# Fitting a nanobody to a basic site on a nitroreductase

How does a small binder hold a surface crowded with positive charge that also exposes a greasy patch? The target, a nitroreductase from Fretibacterium, presents R8, R9, R12, K13, R61, R70, K154 and R157, mostly on loops, along with the nonpolar pair M64 and A65. A binder has to balance charge pairing against close packing.

Target sequence: MLEAMRRRRSIRKFEGRKVEDGDVTRLMDAGLVAPTGKNTLCTEFFAVTDKAKIERLAQCRDGMAASSLRTAPLAILVAGRHKDSDVWREDASAAAAFVLLEATEMGLGACWVQVFQRPCGSGTSEEAVRRILGIDPEFSILCAIAVGYPAEEKEPRNLETLDRSRAHRL

Starting nanobody: QVQLVESGGGLVQAGGSLRLSCVVSGSNVSLDNMGWYRQAPGKQRELVAAIDDDDYTRYVDSVKGRFTISKDNAKKTVYLQMNSLKPEDTADYFCNLYPEDDGDAEVWGQGTQVTVSS

Co-folded model of the target and the binder:
């Protein structure tokens, strides 16, 4: 197993240290190299480093579901052109997973904040994110990935605790 | 596994107060991200208040200044103090645990009814 897959945990608290531009590019590239169904390349990525905008994004879900964004120095929005692909969610999900693993490999922490089909008050999380960031409605927004230097520690996954009954051999 | 049990609901006159409790049980349970939601008849469930492990709180605007969320980690209990109650606060109130770990599921309680008479 790739070591990053075992080490990756949802990190929800971050140091104030900025993520350098070169590291932002590397994370965006990880999303861009992810597979897409029929090579549609329907996935789109938006990096946000403005702290005031990220703090507003921390309010894009009900409760504490987006709390990881409260201290994050970087948010990466993972989106798809829903009219270009009937599997845009699968494609965006693969891309988001690649971003999570790359962040872990770089010594960063990350957390997936679901946006698509989530409520925010009387409206939707997508409406809230679009209002904050000005993202064109042609893009459906799957999630925001909070990224930064971890301000908390979580143990790597213990492979001995896996429920292998969910892995079937036919 | 993890269970949430709400209590403290009931009938109260407008202007009155109630305190809701949510007891969290189960192995290795942490009160990291807790919330109270409500659902009035014919309406969608809405957030009322939430609290994280740093005691950072969120409130819906309609309850700010009237409701207070708090927790007691030793008792595994989350509270909602509801003051200056209004008839529009009438609803089923639900406790929620939003898991911090990717492998854990979001948990909901069964709810407690609050009725505010005019």

Numbering runs sequentially along each chain and follows no antibody scheme. Nothing here is measured: the structures are predicted, and each effect rests on a model's assessment of the interface. Every step edits the template, meaning the best design so far. Edited positions always belong to the binder.

## Step 1: D52->A/E100->Q

Affinity after D52->A/E100->Q is predicted to stand above that of the template, here the starting nanobody. In CDR2, D52 lies against the target's M64 and forms a salt bridge with R70, while alanine only grazes them. In CDR3, E100 sits near the target's like-charged E152. Glutamine keeps the backbone hydrogen bond to target R12 and adds one to K154. Relief of repulsion may help, but the two edits cannot be separated. Both enter the template.

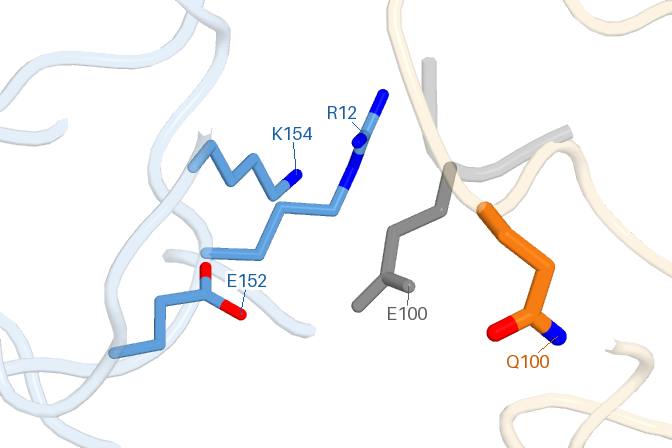
E100->Q beside target R12, E152 and K154, with the old side chain gray, the new one orange and target residues blue. Here and below, any dashes link polar atoms that lie close in one sampled model; the text follows the consensus of the predictions, so the two can differ.

## Step 2: Y98->I/P99->I

Against the template, Y98->I/P99->I is predicted to make a better binder. In CDR3, Y98 rests on target A65 and P99 brushes R12, yet neither isoleucine holds a steady contact. Elsewhere, binder A52 settles onto target M64, and the backbone bond to target R12 passes from binder Q100 to D101. Replacing proline may let the loop rearrange, though the contacts do not clearly explain the gain. Both edits are kept.

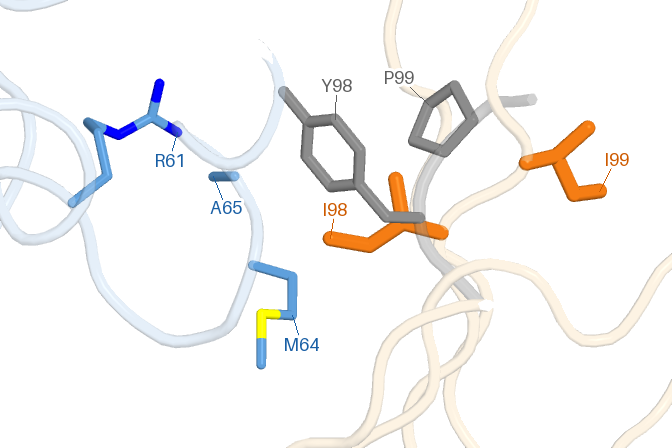
Y98->I/P99->I with target R61, M64 and A65.

## Step 3: D101->S/D102->N

Under D101->S/D102->N, predicted binding is far worse. At the tip of CDR3, D101 pairs with target R9, while D102 bridges R8, R9 and R157 and hydrogen-bonds to S10. Serine merely skims target R12, and asparagine finds no lasting partner. Both are polar but neutral, which suggests that this arginine cluster needs negative charge. The template stays.

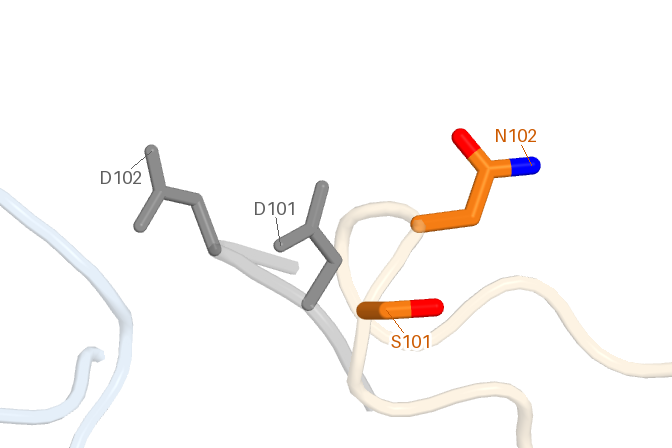
D101->S/D102->N, with the old binder laid onto the new pose.

## Step 4: I98->L

If I98->L is introduced, binding is expected to improve. Isoleucine has no steady contact, whereas leucine packs against target M64 and A65. Binder Q100 also gains a hydrogen bond to the M64 backbone. These side chains are isomers, so shape is the likely cause: leucine branches farther from the backbone and seems to fit the patch better. L98 joins the template.

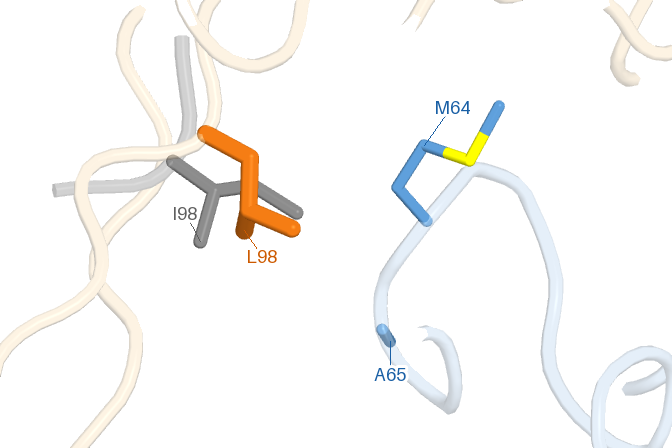
I98->L with target M64 and A65.

## Step 5: D101->W/D104->E

Affinity after D101->W/D104->E is predicted to fall far below the template's. Tryptophan gives up the salt bridge to target R9 and hardly reaches S10 and R12. Also in CDR3, D104 pairs with target R12, but the longer glutamate only brushes R61. Binder L98 and Q100 lose their contacts with target M64 too. Two lost salt bridges could explain the drop, and neither edit is kept.

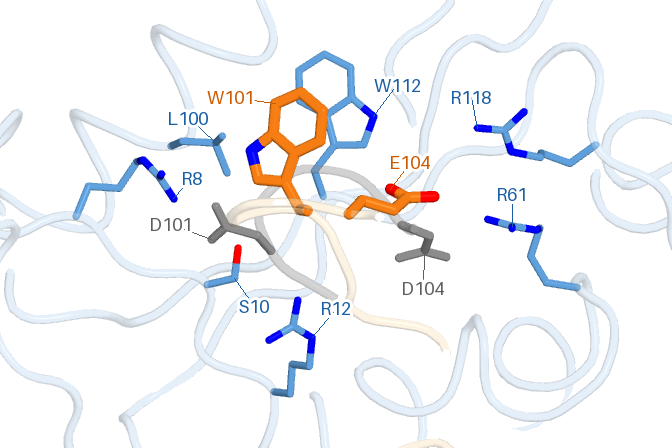
D101->W/D104->E among target R8, S10, R12, R61, L100, W112 and R118, with the old binder laid onto the new pose.

## Step 6: A52->F/L98->K

Compared with the template, A52->F/L98->K is predicted to give a much poorer binder. Both original residues touch target M64, and the variant cannot be placed reliably on the target. Phenylalanine may crowd the methionine, and lysine would put charge on a nonpolar patch, but without a dependable structure these remain guesses. The pair is dropped.

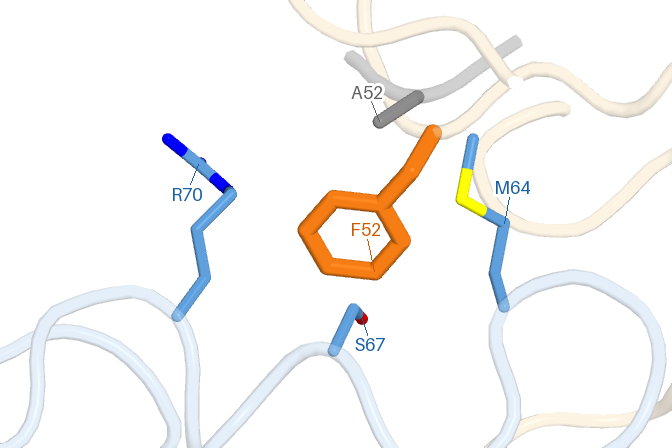
A52->F with target M64, S67 and R70.

## Step 7: I51->L/D53->R

With I51->L/D53->R, modelled binding is worse. In CDR2, position 51 scarcely meets target M64 with either side chain. D53 forms a salt bridge with target K13, while arginine makes no stable contact, and binder Q100 loses its bond to target M64. Reversing a charge beside a lysine is the likelier cause, although it is not tested alone. The template is unchanged.

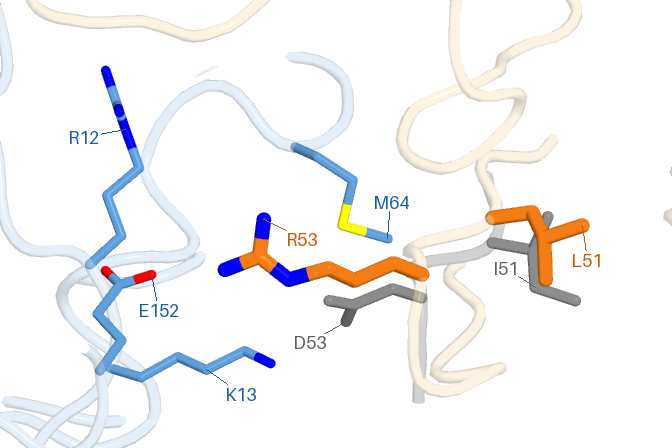
I51->L/D53->R with target R12, K13, M64 and E152.

## Step 8: L98->F

Introducing L98->F is expected to weaken binding greatly. Phenylalanine still lies on target A65 but no longer packs against M64, and the bond from binder Q100 to M64 disappears. Hydrophobicity alone appears insufficient, since the flat ring does not reproduce leucine's fit. L98 stays.

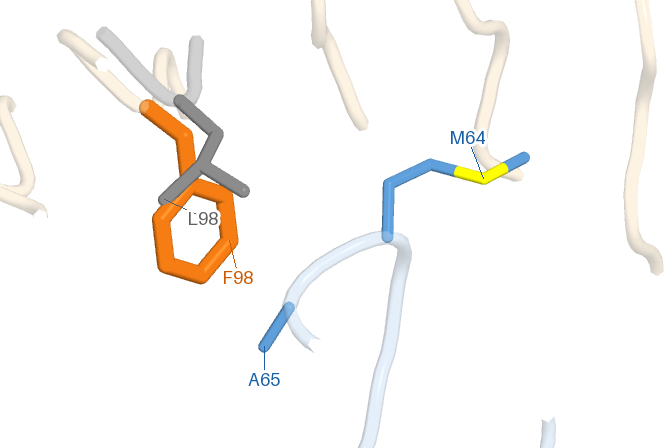
L98->F with target M64 and A65.

## Step 9: G103->K

Predicted affinity after G103->K stands below the template's. Glycine and lysine alike only graze target R12, and binder Q100 again loses its bond to target M64. Lysine adds positive charge to an acidic stretch of CDR3 that faces arginines, and it removes glycine's backbone freedom. Either could be responsible. Glycine is retained.

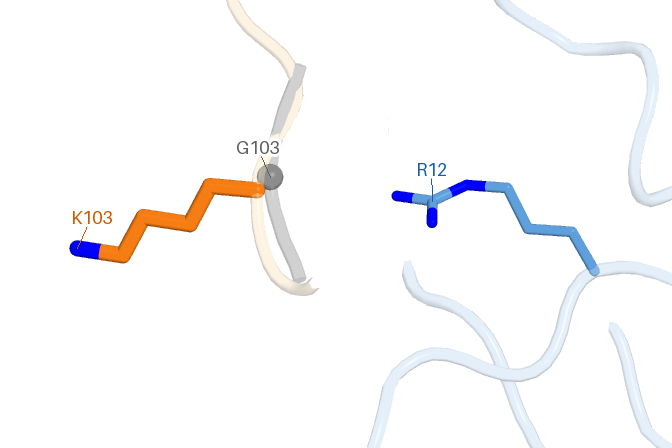
G103->K beside target R12.

## Step 10: I51->V/D102->T

Against the template, I51->V/D102->T is predicted to leave a far poorer binder. Valine, like isoleucine, stays at the fringe of target M64. Threonine loses the salt bridges to target R8, R9 and R157, keeping only glancing contact with R8 and S10. Binder D104 also switches from target R12 to R61. The missing carboxylate at 102 probably matters most, and both edits are discarded.

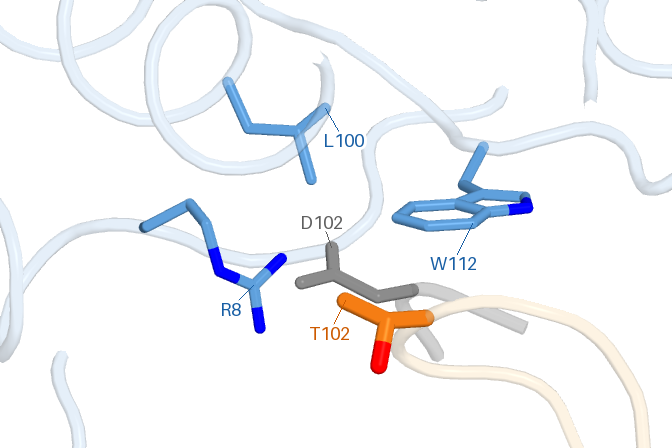
D102->T with target R8, L100 and W112, the old binder laid onto the new pose.

## Step 11: D53->V/L98->M

Under D53->V/L98->M, computed binding is much worse. Valine trades the salt bridge with target K13 for packing on R12. Methionine, though nonpolar and close to leucine in size, keeps no steady hold on target M64 or A65. A new salt bridge from binder D32 to target R12 apparently cannot compensate, and D32 now lies near the target's acidic E152. Neither edit is carried forward.

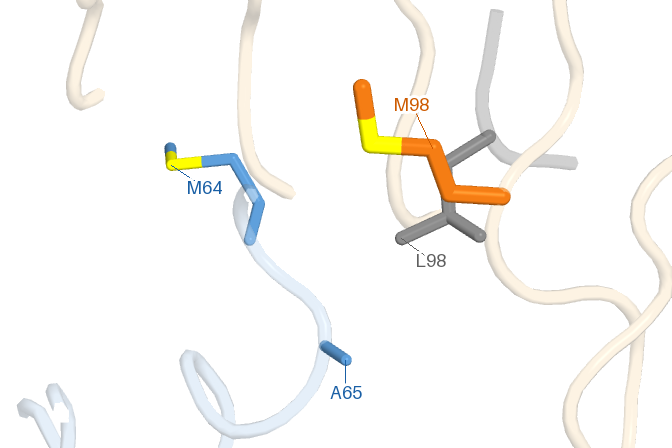
L98->M with target M64 and A65.

## Step 12: N33->V/D102->W

If N33->V/D102->W is introduced, binding is expected to weaken sharply. N33, in CDR1, rests against target M64, and D102 sits in the arginine cluster. The variant has no trustworthy bound structure, so its contacts cannot be read. A bulky neutral ring seems a poor substitute for aspartate, but valine's share is unknown. The template stands.

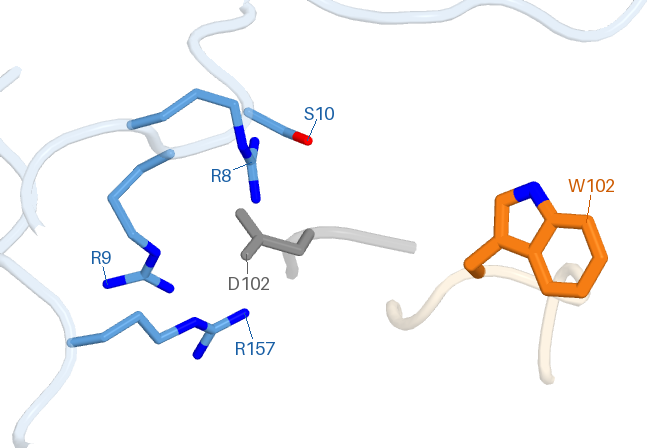
D102->W laid onto the earlier design's pose, with target R8, R9, S10 and R157.

## Step 13: R58->N/D102->Y

Affinity after R58->N/D102->Y is predicted to lie far below the template's. R58, in CDR2, packs against target Q59 and M64 and hydrogen-bonds to the backbone of R61 and G63. Asparagine is probably too short to span these partners, and tyrosine lacks the charge of D102. The model finds no convincing placement, so neither explanation can be checked. Both edits are set aside.

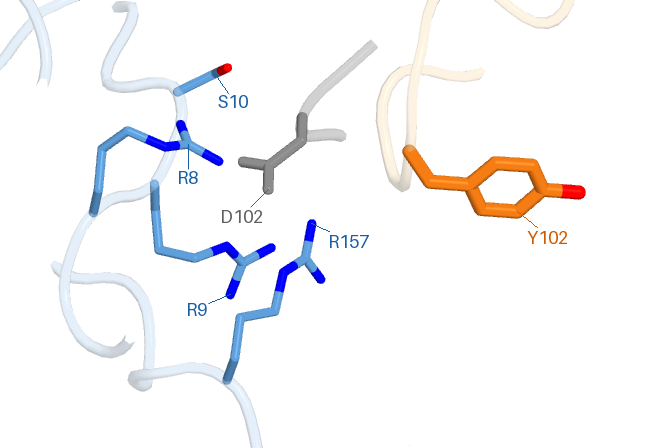
D102->Y laid onto the earlier design's pose, with target R8, R9, S10 and R157.

## Step 14: A52->W/D104->Y

Relative to the template, A52->W/D104->Y is predicted to yield a much weaker binder. Tryptophan extends alanine's contact with target M64 to S67 and R70. Tyrosine exchanges the salt bridge to target R12 for a hydrogen bond to R61 and packing on A65. Meanwhile, binder A50, Y56 and R58 lose contacts with target G63, M64 and R61, respectively. The rings may gain their contacts by displacing their neighbors. Neither is kept.

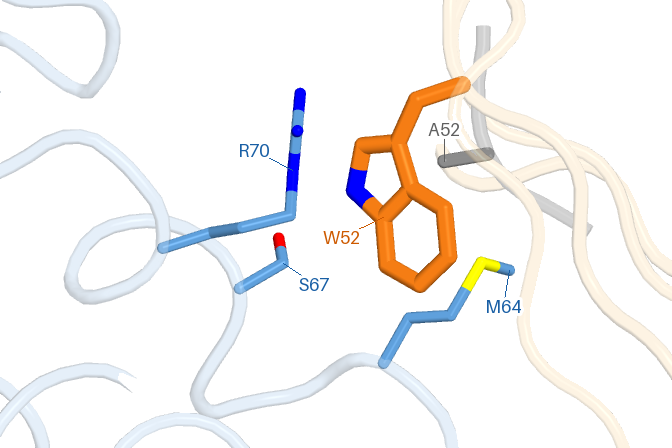
A52->W with target M64, S67 and R70.

## Step 15: Y56->R/L98->F

With Y56->R/L98->F, predicted binding is far worse. Y56, in CDR2, lies against target M64 and R70, so arginine could face a like charge there. No reliable complex emerges. Because L98->F alone already causes a large predicted loss, this pair says little about position 56. The template remains.

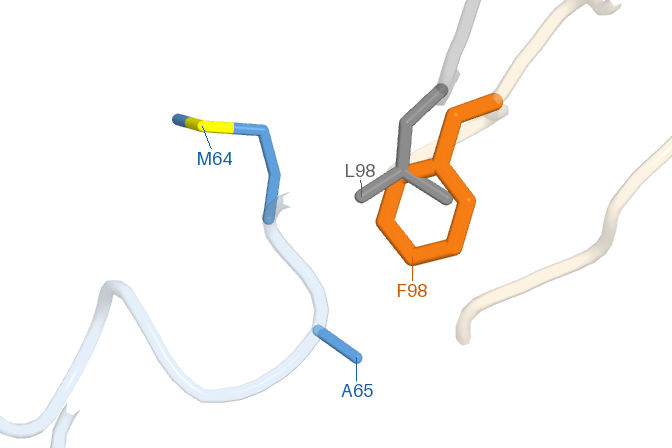
L98->F with target M64 and A65.

## Step 16: L98->Y/Q100->E

Introducing L98->Y/Q100->E is expected to weaken binding severely. Both positions return to their starting residues. Tyrosine, like phenylalanine, touches target A65 but loses M64. Glutamate still packs on target R12, but hydrogen-bonds to S67 in place of the M64 backbone, to which its charged side chain cannot donate a hydrogen. Extra acid evidently does not guarantee a gain at this basic site. L98 and Q100 stay.

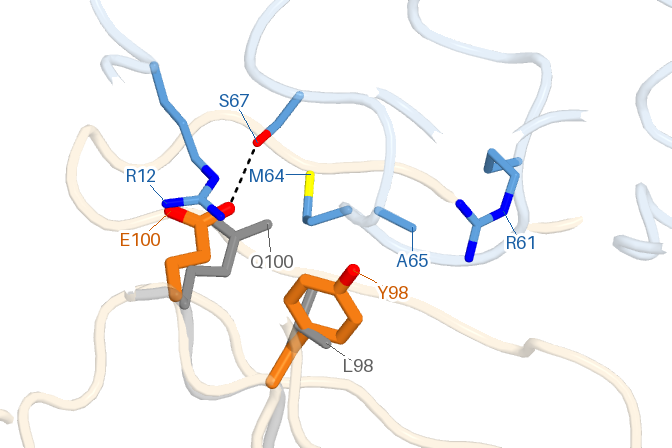
L98->Y/Q100->E with target R12, R61, M64, A65 and S67.

## Step 17: Y56->Q

Affinity after Y56->Q is predicted to stand below the template's. Glutamine keeps the packing on target R70 and adds a hydrogen bond to it, but loses tyrosine's contact with M64. The bond from binder Q100 to M64 also goes. The ring's cover over the methionine seems worth more than the new polar contact, so Y56 is retained.

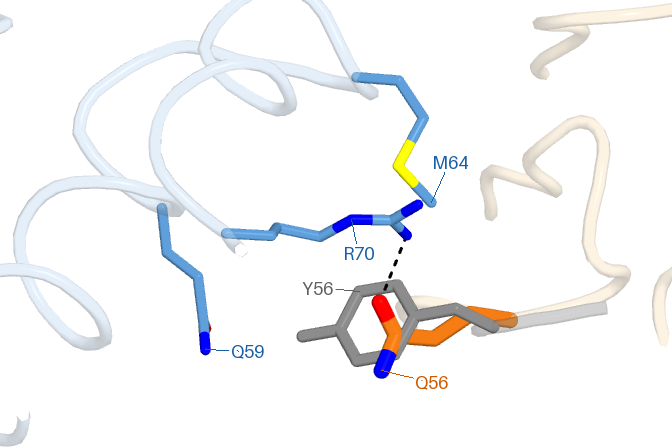
Y56->Q with target Q59, M64 and R70.

## The resulting design

The best design comes from step 4 and carries D52->A/Y98->L/P99->I/E100->Q. It is predicted to bind far better than the starting nanobody, with moderate confidence in the modelled interface.

Final nanobody: QVQLVESGGGLVQAGGSLRLSCVVSGSNVSLDNMGWYRQAPGKQRELVAAIADDDYTRYVDSVKGRFTISKDNAKKTVYLQMNSLKPEDTADYFCNLLIQDDGDAEVWGQGTQVTVSS

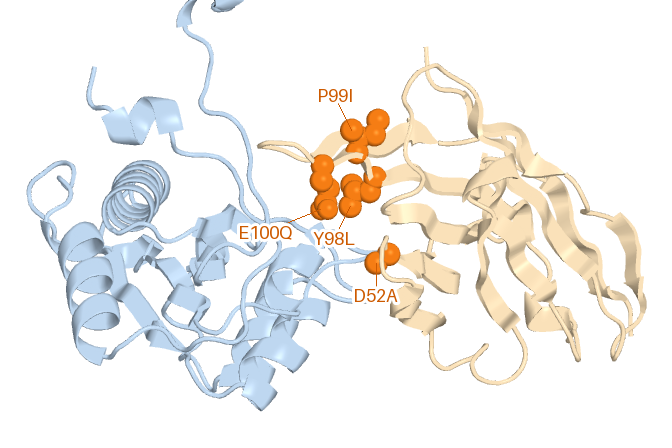
The whole final complex, with the target pale blue, the binder pale orange and side chains that differ from the start as orange spheres.

## What this target wants

The predictions favor an acidic CDR3 tip facing the target's arginines. Binder D102 engages R8, R9 and R157, D101 pairs with R9, and D104 pairs with R12. Every variant replacing one of these aspartates fares far worse in the model, though each carries a second edit. In CDR2, D53 and D54 add salt bridges to target K13 and R70.

They also favor a close-fitting enclosure around target M64, built from binder N33, A50, A52, Y56, R58 and L98. Single edits give the firmest evidence: leucine is preferred to isoleucine or phenylalanine at 98, and tyrosine to glutamine at 56. Paired edits suggest a small residue at 52, a long hydrogen-bond donor at 58 and neutral glutamine at 100.

The changes to avoid, on these predictions, are removing the CDR3 aspartates, adding positive charge at 53 or 103, and placing aromatic rings at 52 or 98. A new contact is a poor trade when it costs the packing around target M64.